Mutations in a minibinder against hydroxymyristoyl-ACP dehydratase

A helical glutamate of the target, hydroxymyristoyl-ACP dehydratase, lay among basic and hydrophobic side chains of the starting 94-residue minibinder. The binder's sheet covered this helix and nearby loops, while its N-terminal loop ran alongside a stretch of target backbone. All structures were computed, and every judgment of binding was drawn from them without measurement.

Target sequence: MGIFEKALISGDELLEYIPQRCPFVMVDSYYGKRELSSFTGLTVRDGNVLTDGNLFSESGLIEHMAQSAAVSAGVDFIARGSSVPKGFIGAVSKMKIRMLPEVGKKLNTTITEIQKFQGISLVSAKVECEDQIVAECELKIFLQENE

Starting binder sequence: ERERERDVERVIIYRREIDSRGKDIRILVFLLVFPDAEDPDRFEIKFRFVYYNGQTGERYVIRKEADVDKDEKERVVEEYLEEAERLIRELLER

In silico complex, binder last:
Amino acid sequence: MGIFEKALISGDELLEYIPQRCPFVMVDSYYGKRELSSFTGLTVRDGNVLTDGNLFSESGLIEHMAQSAAVSAGVDFIARGSSVPKGFIGAVSKMKIRMLPEVGKKLNTTITEIQKFQGISLVSAKVECEDQIVAECELKIFLQENE
Amino acid sequence: ERERERDVERVIIYRREIDSRGKDIRILVFLLVFPDAEDPDRFEIKFRFVYYNGQTGERYVIRKEADVDKDEKERVVEEYLEEAERLIRELLER
Repeated sequence: MGIFEKALISGDELLEYIPQRCPFVMVDSYYGKRELSSFTGLTVRDGNVLTDGNLFSESGLIEHMAQSAAVSAGVDFIARGSSVPKGFIGAVSKMKIRMLPEVGKKLNTTITEIQKFQGISLVSAKVECEDQIVAECELKIFLQENE
Repeated sequence: ERERERDVERVIIYRREIDSRGKDIRILVFLLVFPDAEDPDRFEIKFRFVYYNGQTGERYVIRKEADVDKDEKERVVEEYLEEAERLIRELLER
């Protein structure tokens, strides 16, 4: 079974893991984790606020990767029996955009942990559409403990 | 040319949310700087300002783009960020 075939968490259930709300939600699926990699998704819908004409924008791709990282971190905490901490994206680096996906296309995203130290997590993000890489970057995430 | 690979030199994201005193306002601002693939002295700057009022459902997007020389890059970045600040002020004073 392919990793991106059956979501474990989708739709409104994802709102428990991110602070963003309509119309700024840019992740709609979480497919689980294998080793240090987590898998998320987004179907680019017509009327998405971060589209330009028939294309998902660079801003949309950045937001999708950031929210995917947030979901991935939040799920890890819940799987360990912990509450979800607040997370902040502190930096985006090594950003490359190869193409902009069309409305209607499904994005398959891999978030991979590179390094973690004292509430700071460095991850890489890779977004694929129709088996082609469309964007990638590194994200530095600050996790704030609850309480 | 949406299929061309592009490095992103700079990503600036600003988020502001107000959920108090009868207001529900969500603002998202992006500023991206792309170096030109062939000319190291040329840059493209893309700006996006997104507004949503959760009480009224009002929303709109403002987009700006510029192709600039390296000597103008920081001035244009500052100009776009100042416009974002002005827009935020206007929207919050309504």

Each step mutated the incumbent, the best design up to that point. All mutated residues belonged to the binder, and their contact partners to the target.

Step 1. Glu3Lys changed a loop residue that grazed Arg98 and Met99, and Arg48Tyr replaced a strand 3 arginine that formed a salt bridge with Asp52 and a hydrogen bond with Ser57. Predicted binding was weaker, and neither mutation was kept. Tyr48 lay against Ser57 and Ser59 and hydrogen-bonded to Glu58, which perhaps failed to make up for the lost charge pair.

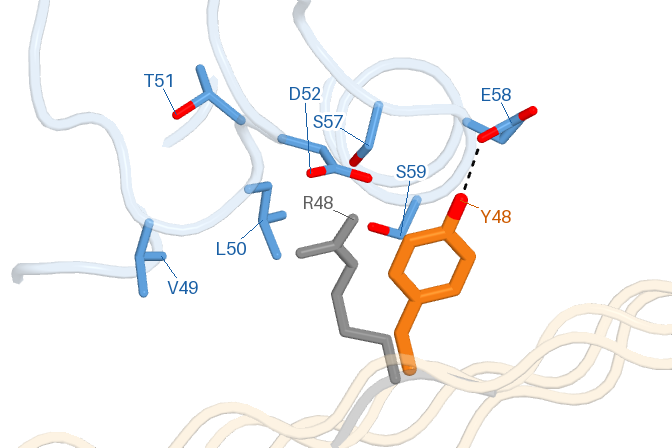
Arg48Tyr near target Asp52, Ser57, Glu58 and Ser59, with the old side chain gray, the new one orange and target residues blue. Each close-up shows one of several predicted models, with close polar atoms joined by dashes; the text follows the consensus of the predictions, so the two can differ.

Step 2. Arg6Lys altered a loop residue that paired with Glu58 and bonded backbone to backbone with Ile97. Arg26Tyr, on strand 2, replaced a residue that touched Phe24 and hydrogen-bonded to the Cys22 backbone. The variant was a poorer predicted binder and was dropped. Lys6 preserved both interactions, whereas Tyr26 kept only Phe24, making the lost Cys22 bond the likelier cause.

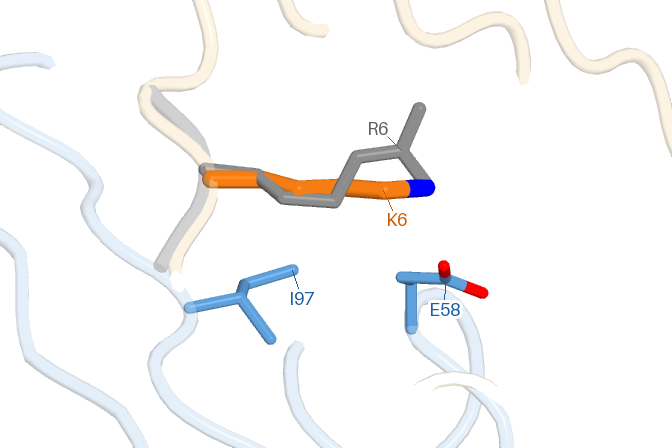
Arg6Lys beside target Glu58 and Ile97.

Step 3. Val11Leu enlarged a strand 1 residue resting on Ile62 and Val92, while Arg26Gln neutralized the partner of Cys22 and Phe24. The design was predicted to bind worse, and the incumbent stood. Both positions kept their partners, and Gln26 added Arg21. The cost may have arisen elsewhere, since hydrophobic contacts with target Val49, Leu50 and Ile97 were lost.

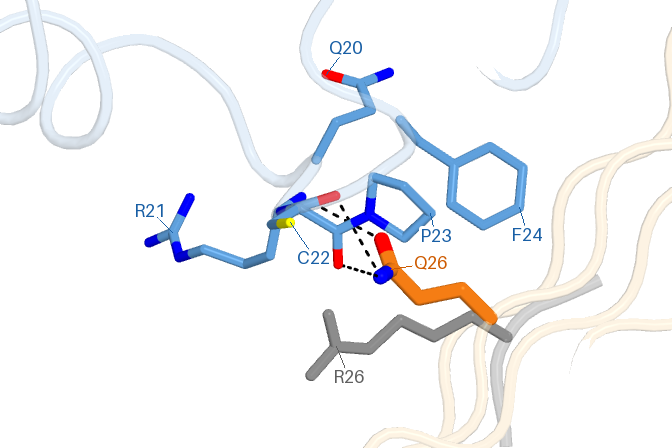
Arg26Gln with the target loop from Gln20 to Phe24.

Step 4. Arg4Tyr replaced a loop residue that only brushed Ile97 and Arg98, and Val50Phe enlarged a strand 3 residue touching Phe24 and Val49. Predicted binding was stronger, and this design became the incumbent. Tyr4 hydrogen-bonded to Glu58 and lay along Ile97 to Leu100, while Phe50 additionally reached Leu50. Either ring could have helped by burying more surface, evidently outweighing the loss of binder Arg48's bridge to Asp52.

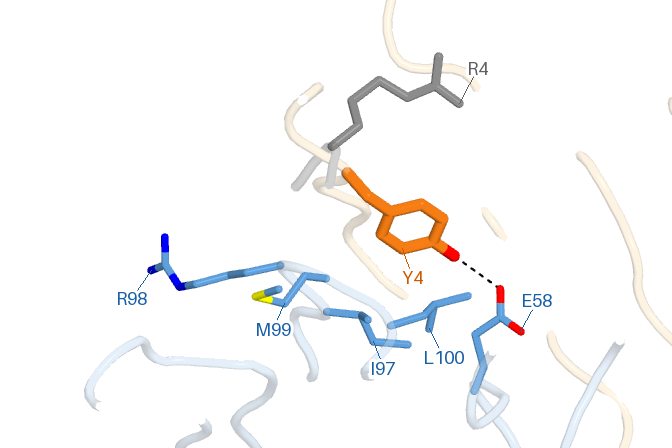
Arg4Tyr with target Glu58 and Ile97 to Leu100.

Step 5. Ile88Lys, in the binder's helix, and Arg94Gln, at its C terminus, changed residues with no persistent target contact. Predicted binding was essentially unchanged, and the incumbent stayed. Neither new side chain engaged the target, which probably explained the lack of effect.

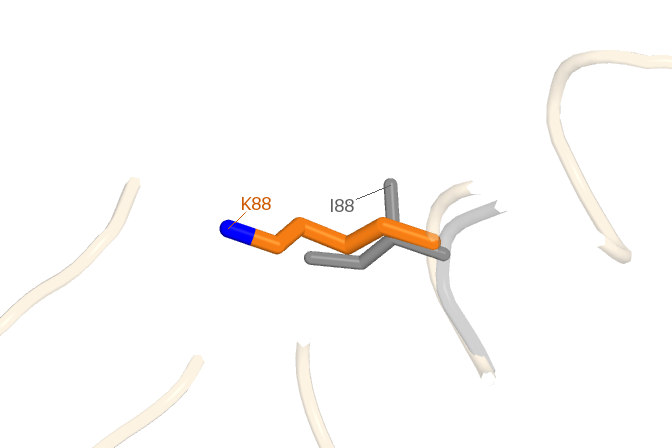
Ile88Lys, with no target residue near enough to draw.

Step 6. Val11Ala trimmed the residue against Ile62 and Val92, and Leu32Glu put an acid at a strand 2 position that also touched Ile62. The result was a far poorer predicted binder and was discarded. Ala11 retained its partners, and Glu32 hydrogen-bonded to Ser59 while still meeting Ile62. Burying a carboxylate beside that hydrophobic residue probably cost more than the bonds repaid, although the smaller alanine may have contributed.

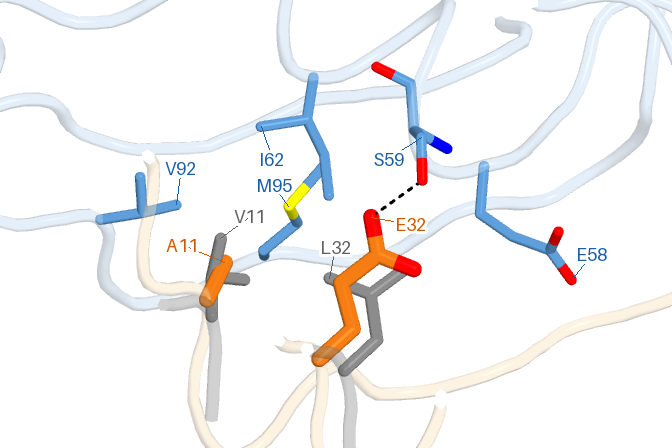
Leu32Glu and Val11Ala around target Ser59, Ile62 and Val92.

Step 7. Val8Asp changed a loop residue that nestled against Met95 and Ile97 and shared a backbone hydrogen bond with Met95. Phe34Arg replaced a strand 2 ring lying on Glu58. Predicted binding was much weaker, so neither was retained. Arg34 formed a salt bridge with Glu58, but Asp8 disengaged, the pose shifted and binder Arg6 lost its backbone bond to Ile97. The valine had plausibly anchored the loop.

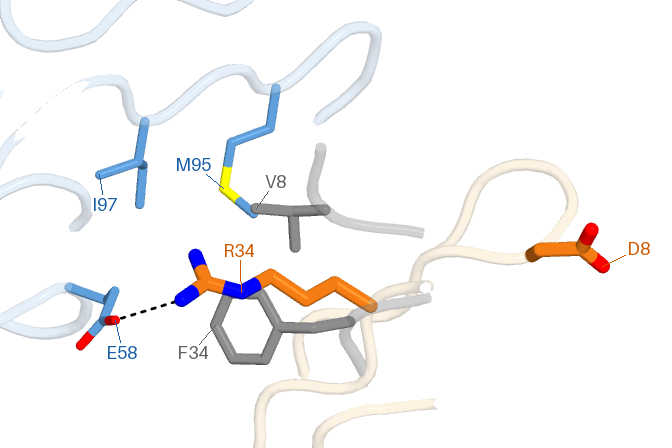
Phe34Arg and Val8Asp with target Glu58, Met95 and Ile97.

Step 8. Tyr4Met removed the ring that met Glu58 and Ile97 to Leu100, and Leu28Tyr altered a strand 2 residue touching Phe24, Leu50 and Glu63. The variant was predicted to bind about as well and was not adopted. Met4 only skimmed the target, and Tyr28 kept Phe24 and Glu63. Either Tyr4 contributed little here, or gains such as binder Arg48's restored bridge to Asp52 compensated.

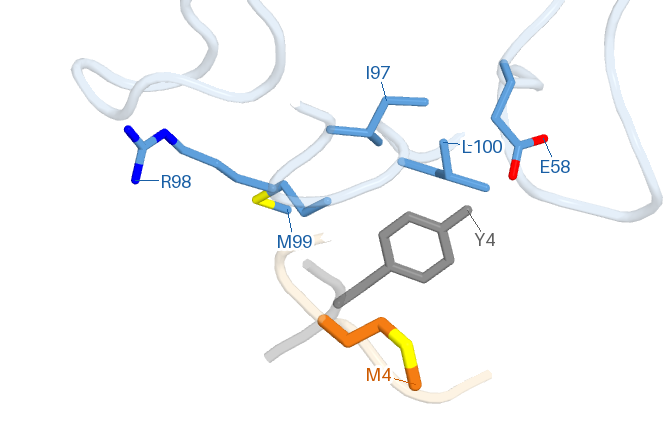
Tyr4Met with target Glu58 and Ile97 to Leu100.

Step 9. Glu5Lys reversed the charge of a loop residue paired with Arg98, and Leu32Phe enlarged the side chain on Ile62. This design was predicted to bind better, and both mutations were carried forward. Lys5 gave up the salt bridge and made only glancing contact, while Phe32 spread across Glu58, Ser59 and Ile62. Broader coverage of the target helix seemed the likelier source of the gain.

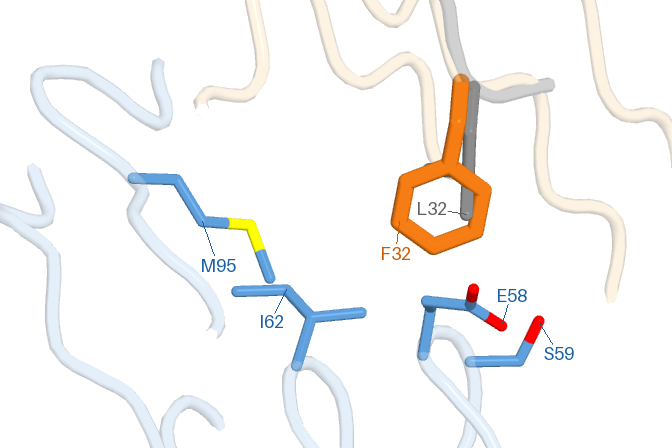
Leu32Phe with target Glu58, Ser59, Ile62 and Met95.

Step 10. Glu3Arg changed a loop residue in faint contact with Arg98, and Phe32Tyr added a hydroxyl to the ring over Glu58, Ser59 and Ile62. Predicted binding was far weaker, and the incumbent held. Arg3 had no lasting contact, while Tyr32 kept the ring's partners and hydrogen-bonded to Ser59. As with Glu32, a buried polar group may have been costly, though the charge reversal at position 3 could not be excluded.

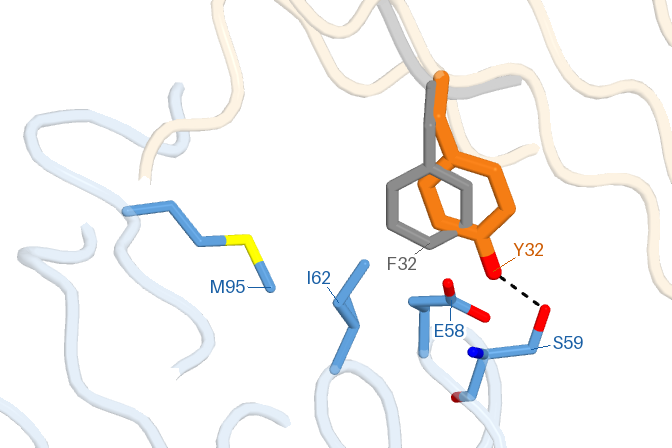
Phe32Tyr with target Glu58, Ser59, Ile62 and Met95.

Step 11. Tyr4Pro replaced a tyrosine that, in this incumbent, only grazed Ile97 to Met99. Lys46Asp reversed a strand 3 charge paired with Glu58. The variant was predicted to bind worse and was set aside. Pro4 scarcely reached Arg98, and Asp46 lost contact. Exchanging a salt bridge for an acid near Glu58 was a plausible cause, and proline may also have constrained the loop.

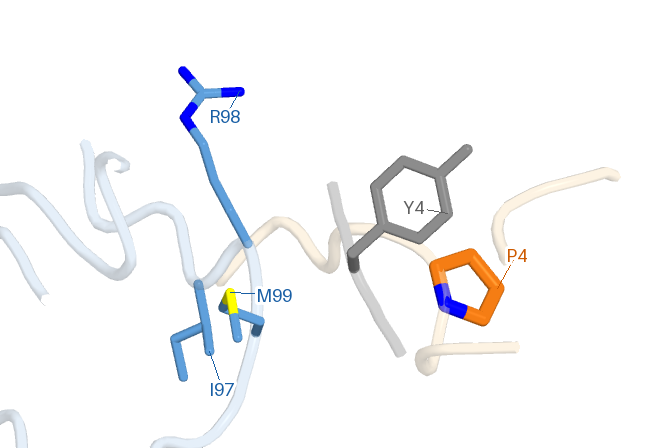
Tyr4Pro beside target Ile97, Arg98 and Met99.

Step 12. Lys5Asp made a loop residue that brushed Ile97 and Arg98 acidic again, and Phe30Ile shrank a strand 2 residue on Ser59, Ile62 and Glu63. The design was a better predicted binder and became the incumbent. Asp5 made backbone hydrogen bonds with Ile97 and Arg98. Ile30 kept Ser59 and Ile62, while binder Leu28 reached Leu50 and binder Phe50 reached Ser59. Closer backbone pairing, a snugger sheet or both may have been responsible.

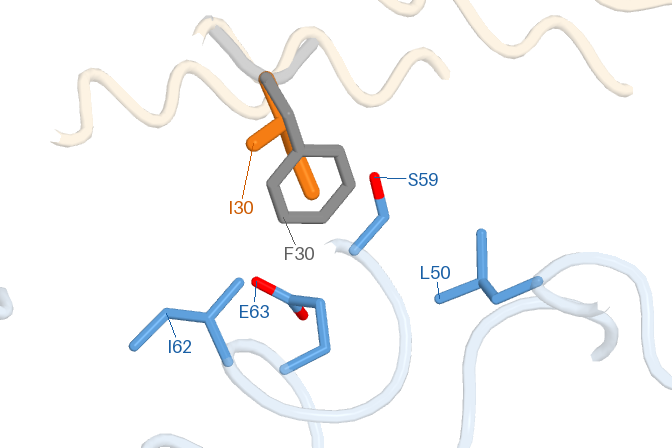
Phe30Ile with target Leu50, Ser59, Ile62 and Glu63.

Step 13. Arg6Leu changed the loop residue whose backbone bonded to Ile97, and Arg63Thr replaced the strand 4 salt-bridge partner of Asp52. The pair was predicted to bind much worse and was rejected. Leu6 lost the backbone bond and lightly touched Lys94 and Met95, while Thr63 left the interface. Both losses could have mattered, even though binder Arg48 took up a bridge to Asp52.

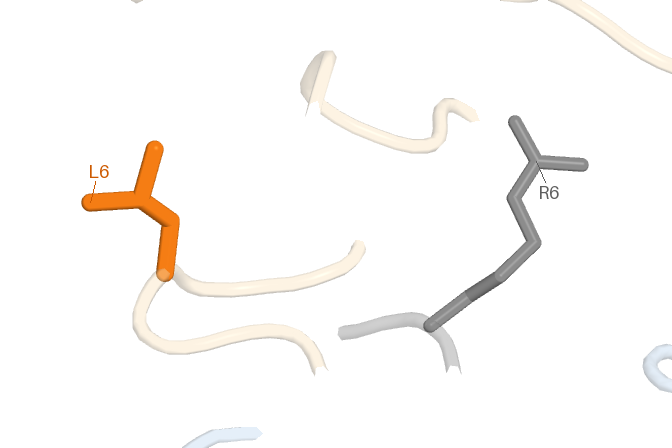
Arg6Leu with the old binder laid onto the new pose and no target residue near enough to draw.

Step 14. Arg63Lys offered Asp52 a different basic partner, and Asp71Gly changed a helix residue without stable target contact. Predicted binding was similar, and the incumbent remained. Lys63 maintained the salt bridge and Gly71 stayed clear of the target, suggesting that either positive side chain could serve at position 63.

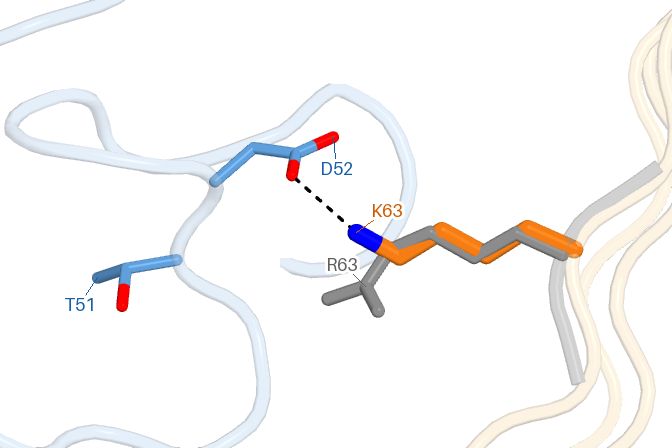
Arg63Lys beside target Thr51 and Asp52.

Step 15. Arg15Tyr replaced a strand 1 arginine paired with Glu63, and Ala66Lys changed a strand 4 residue outside the interface. The variant was a comparable predicted binder and was not kept. Tyr15 lay against Pro19, Gln20 and Phe24 and hydrogen-bonded to the Arg21 backbone, while Lys66 found no partner. The new loop contacts apparently balanced the lost salt bridge.

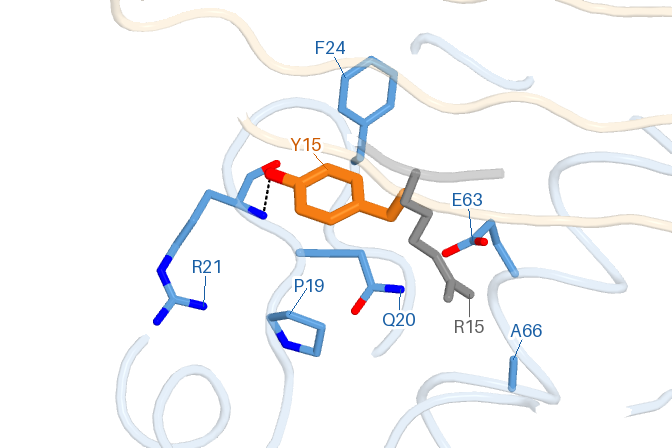
Arg15Tyr with target Pro19, Gln20, Arg21, Phe24 and Glu63.

Step 16. Tyr4Phe took the hydroxyl from a residue that now hydrogen-bonded to Glu58, paired with the Arg98 backbone and touched Ile97, Met99 and Leu100. Arg63Gln neutralized the partner of Asp52. Predicted binding was much weaker, and both were discarded. Phe4 retained only Met99, and Gln63 hardly reached Asp52. Together with the threonine and lysine variants, this suggested a need for positive charge at position 63, although the loosened loop may have shared the blame.

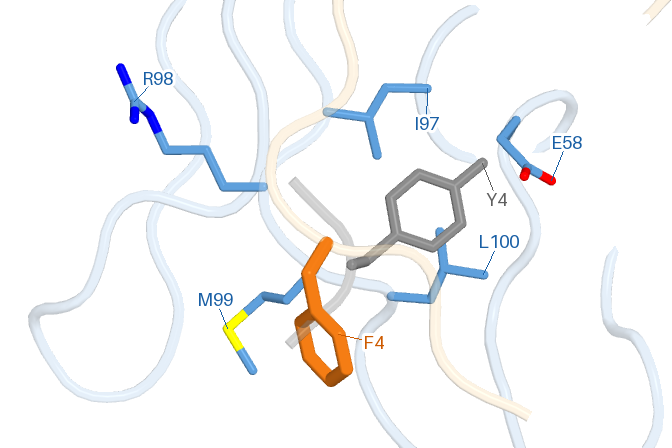
Tyr4Phe with target Glu58 and Ile97 to Leu100.

Step 17. Val11Phe placed a ring at the position facing Ile62 and Val92, and Tyr52Leu removed a strand 3 ring resting on Cys22, Pro23 and Phe24. The design was a far poorer predicted binder and was dropped. It could not be placed reliably on the target, so no contacts explained the result. Crowding at position 11 and lost cover at position 52 remained conjectures.

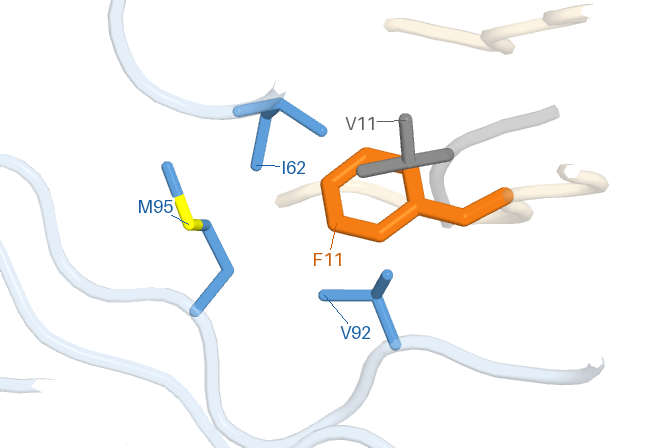
Val11Phe with target Ile62, Val92 and Met95.

Step 18. Arg15Tyr again replaced the partner of Glu63, this time alongside Glu72Gln at a helix position lacking steady contact. Predicted binding hardly changed, and the incumbent was retained. Tyr15 repeated its contacts with Pro19, Gln20, Arg21 and Phe24, and Gln72 made none, supporting the idea of an even trade at position 15.

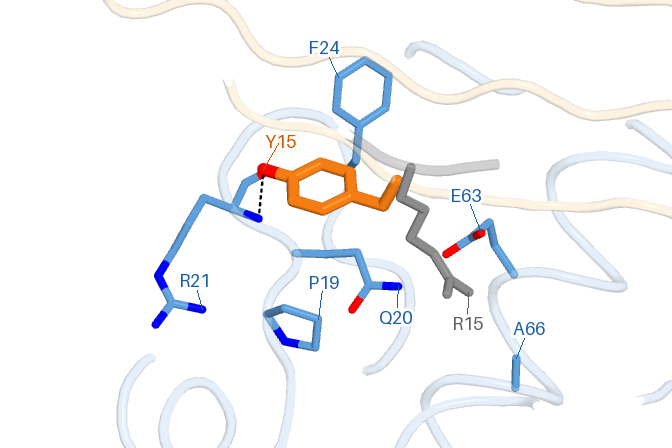
Arg15Tyr among target Pro19, Gln20, Arg21, Phe24 and Glu63.

The best design overall came from step 12 and differed from the start by Arg4Tyr, Glu5Asp, Phe30Ile, Leu32Phe and Val50Phe. It was predicted to bind far better than the starting design, with a confidently modelled interface.

Final binder sequence: EREYDRDVERVIIYRREIDSRGKDIRILVILFVFPDAEDPDRFEIKFRFFYYNGQTGERYVIRKEADVDKDEKERVVEEYLEEAERLIRELLER

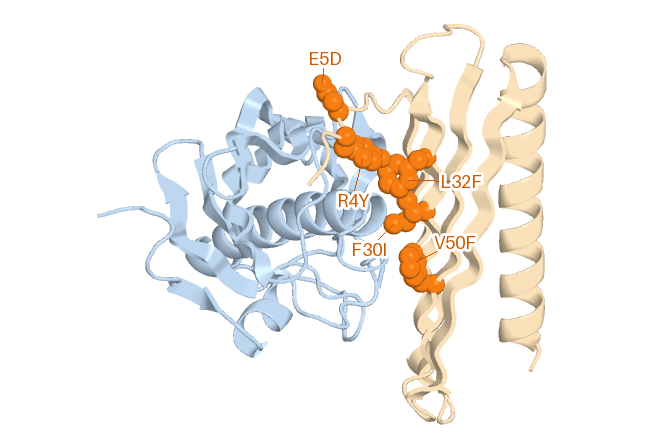
The final complex, with the target pale blue, the binder pale orange and side chains that differ from the start as orange spheres.

The predictions favored a nonpolar sheet face over target Ser59 and Ile62, with binder Val11, Ile30 and Phe32 at its center. Beside it, the aromatic binder residues Phe50 and Tyr52 covered the region around target Phe24, and binder Arg26 held the Cys22 backbone. The favored N-terminal loop paired its backbone with target Met95, Ile97 and Arg98, supported by tyrosine at position 4 and hydrophobic valine at position 8. Basic side chains at binder positions 46 and 63 matched target Glu58 and Asp52, while position 15 accepted arginine or tyrosine.

Because mutations came in pairs, individual preferences remained inferences. With that caveat, the predictions favored avoiding polar groups at binder position 32, acids at 8 and 46, neutral residues at 26 and 63, any size change at 11, and mutations that broke the loop's backbone pairing with the target.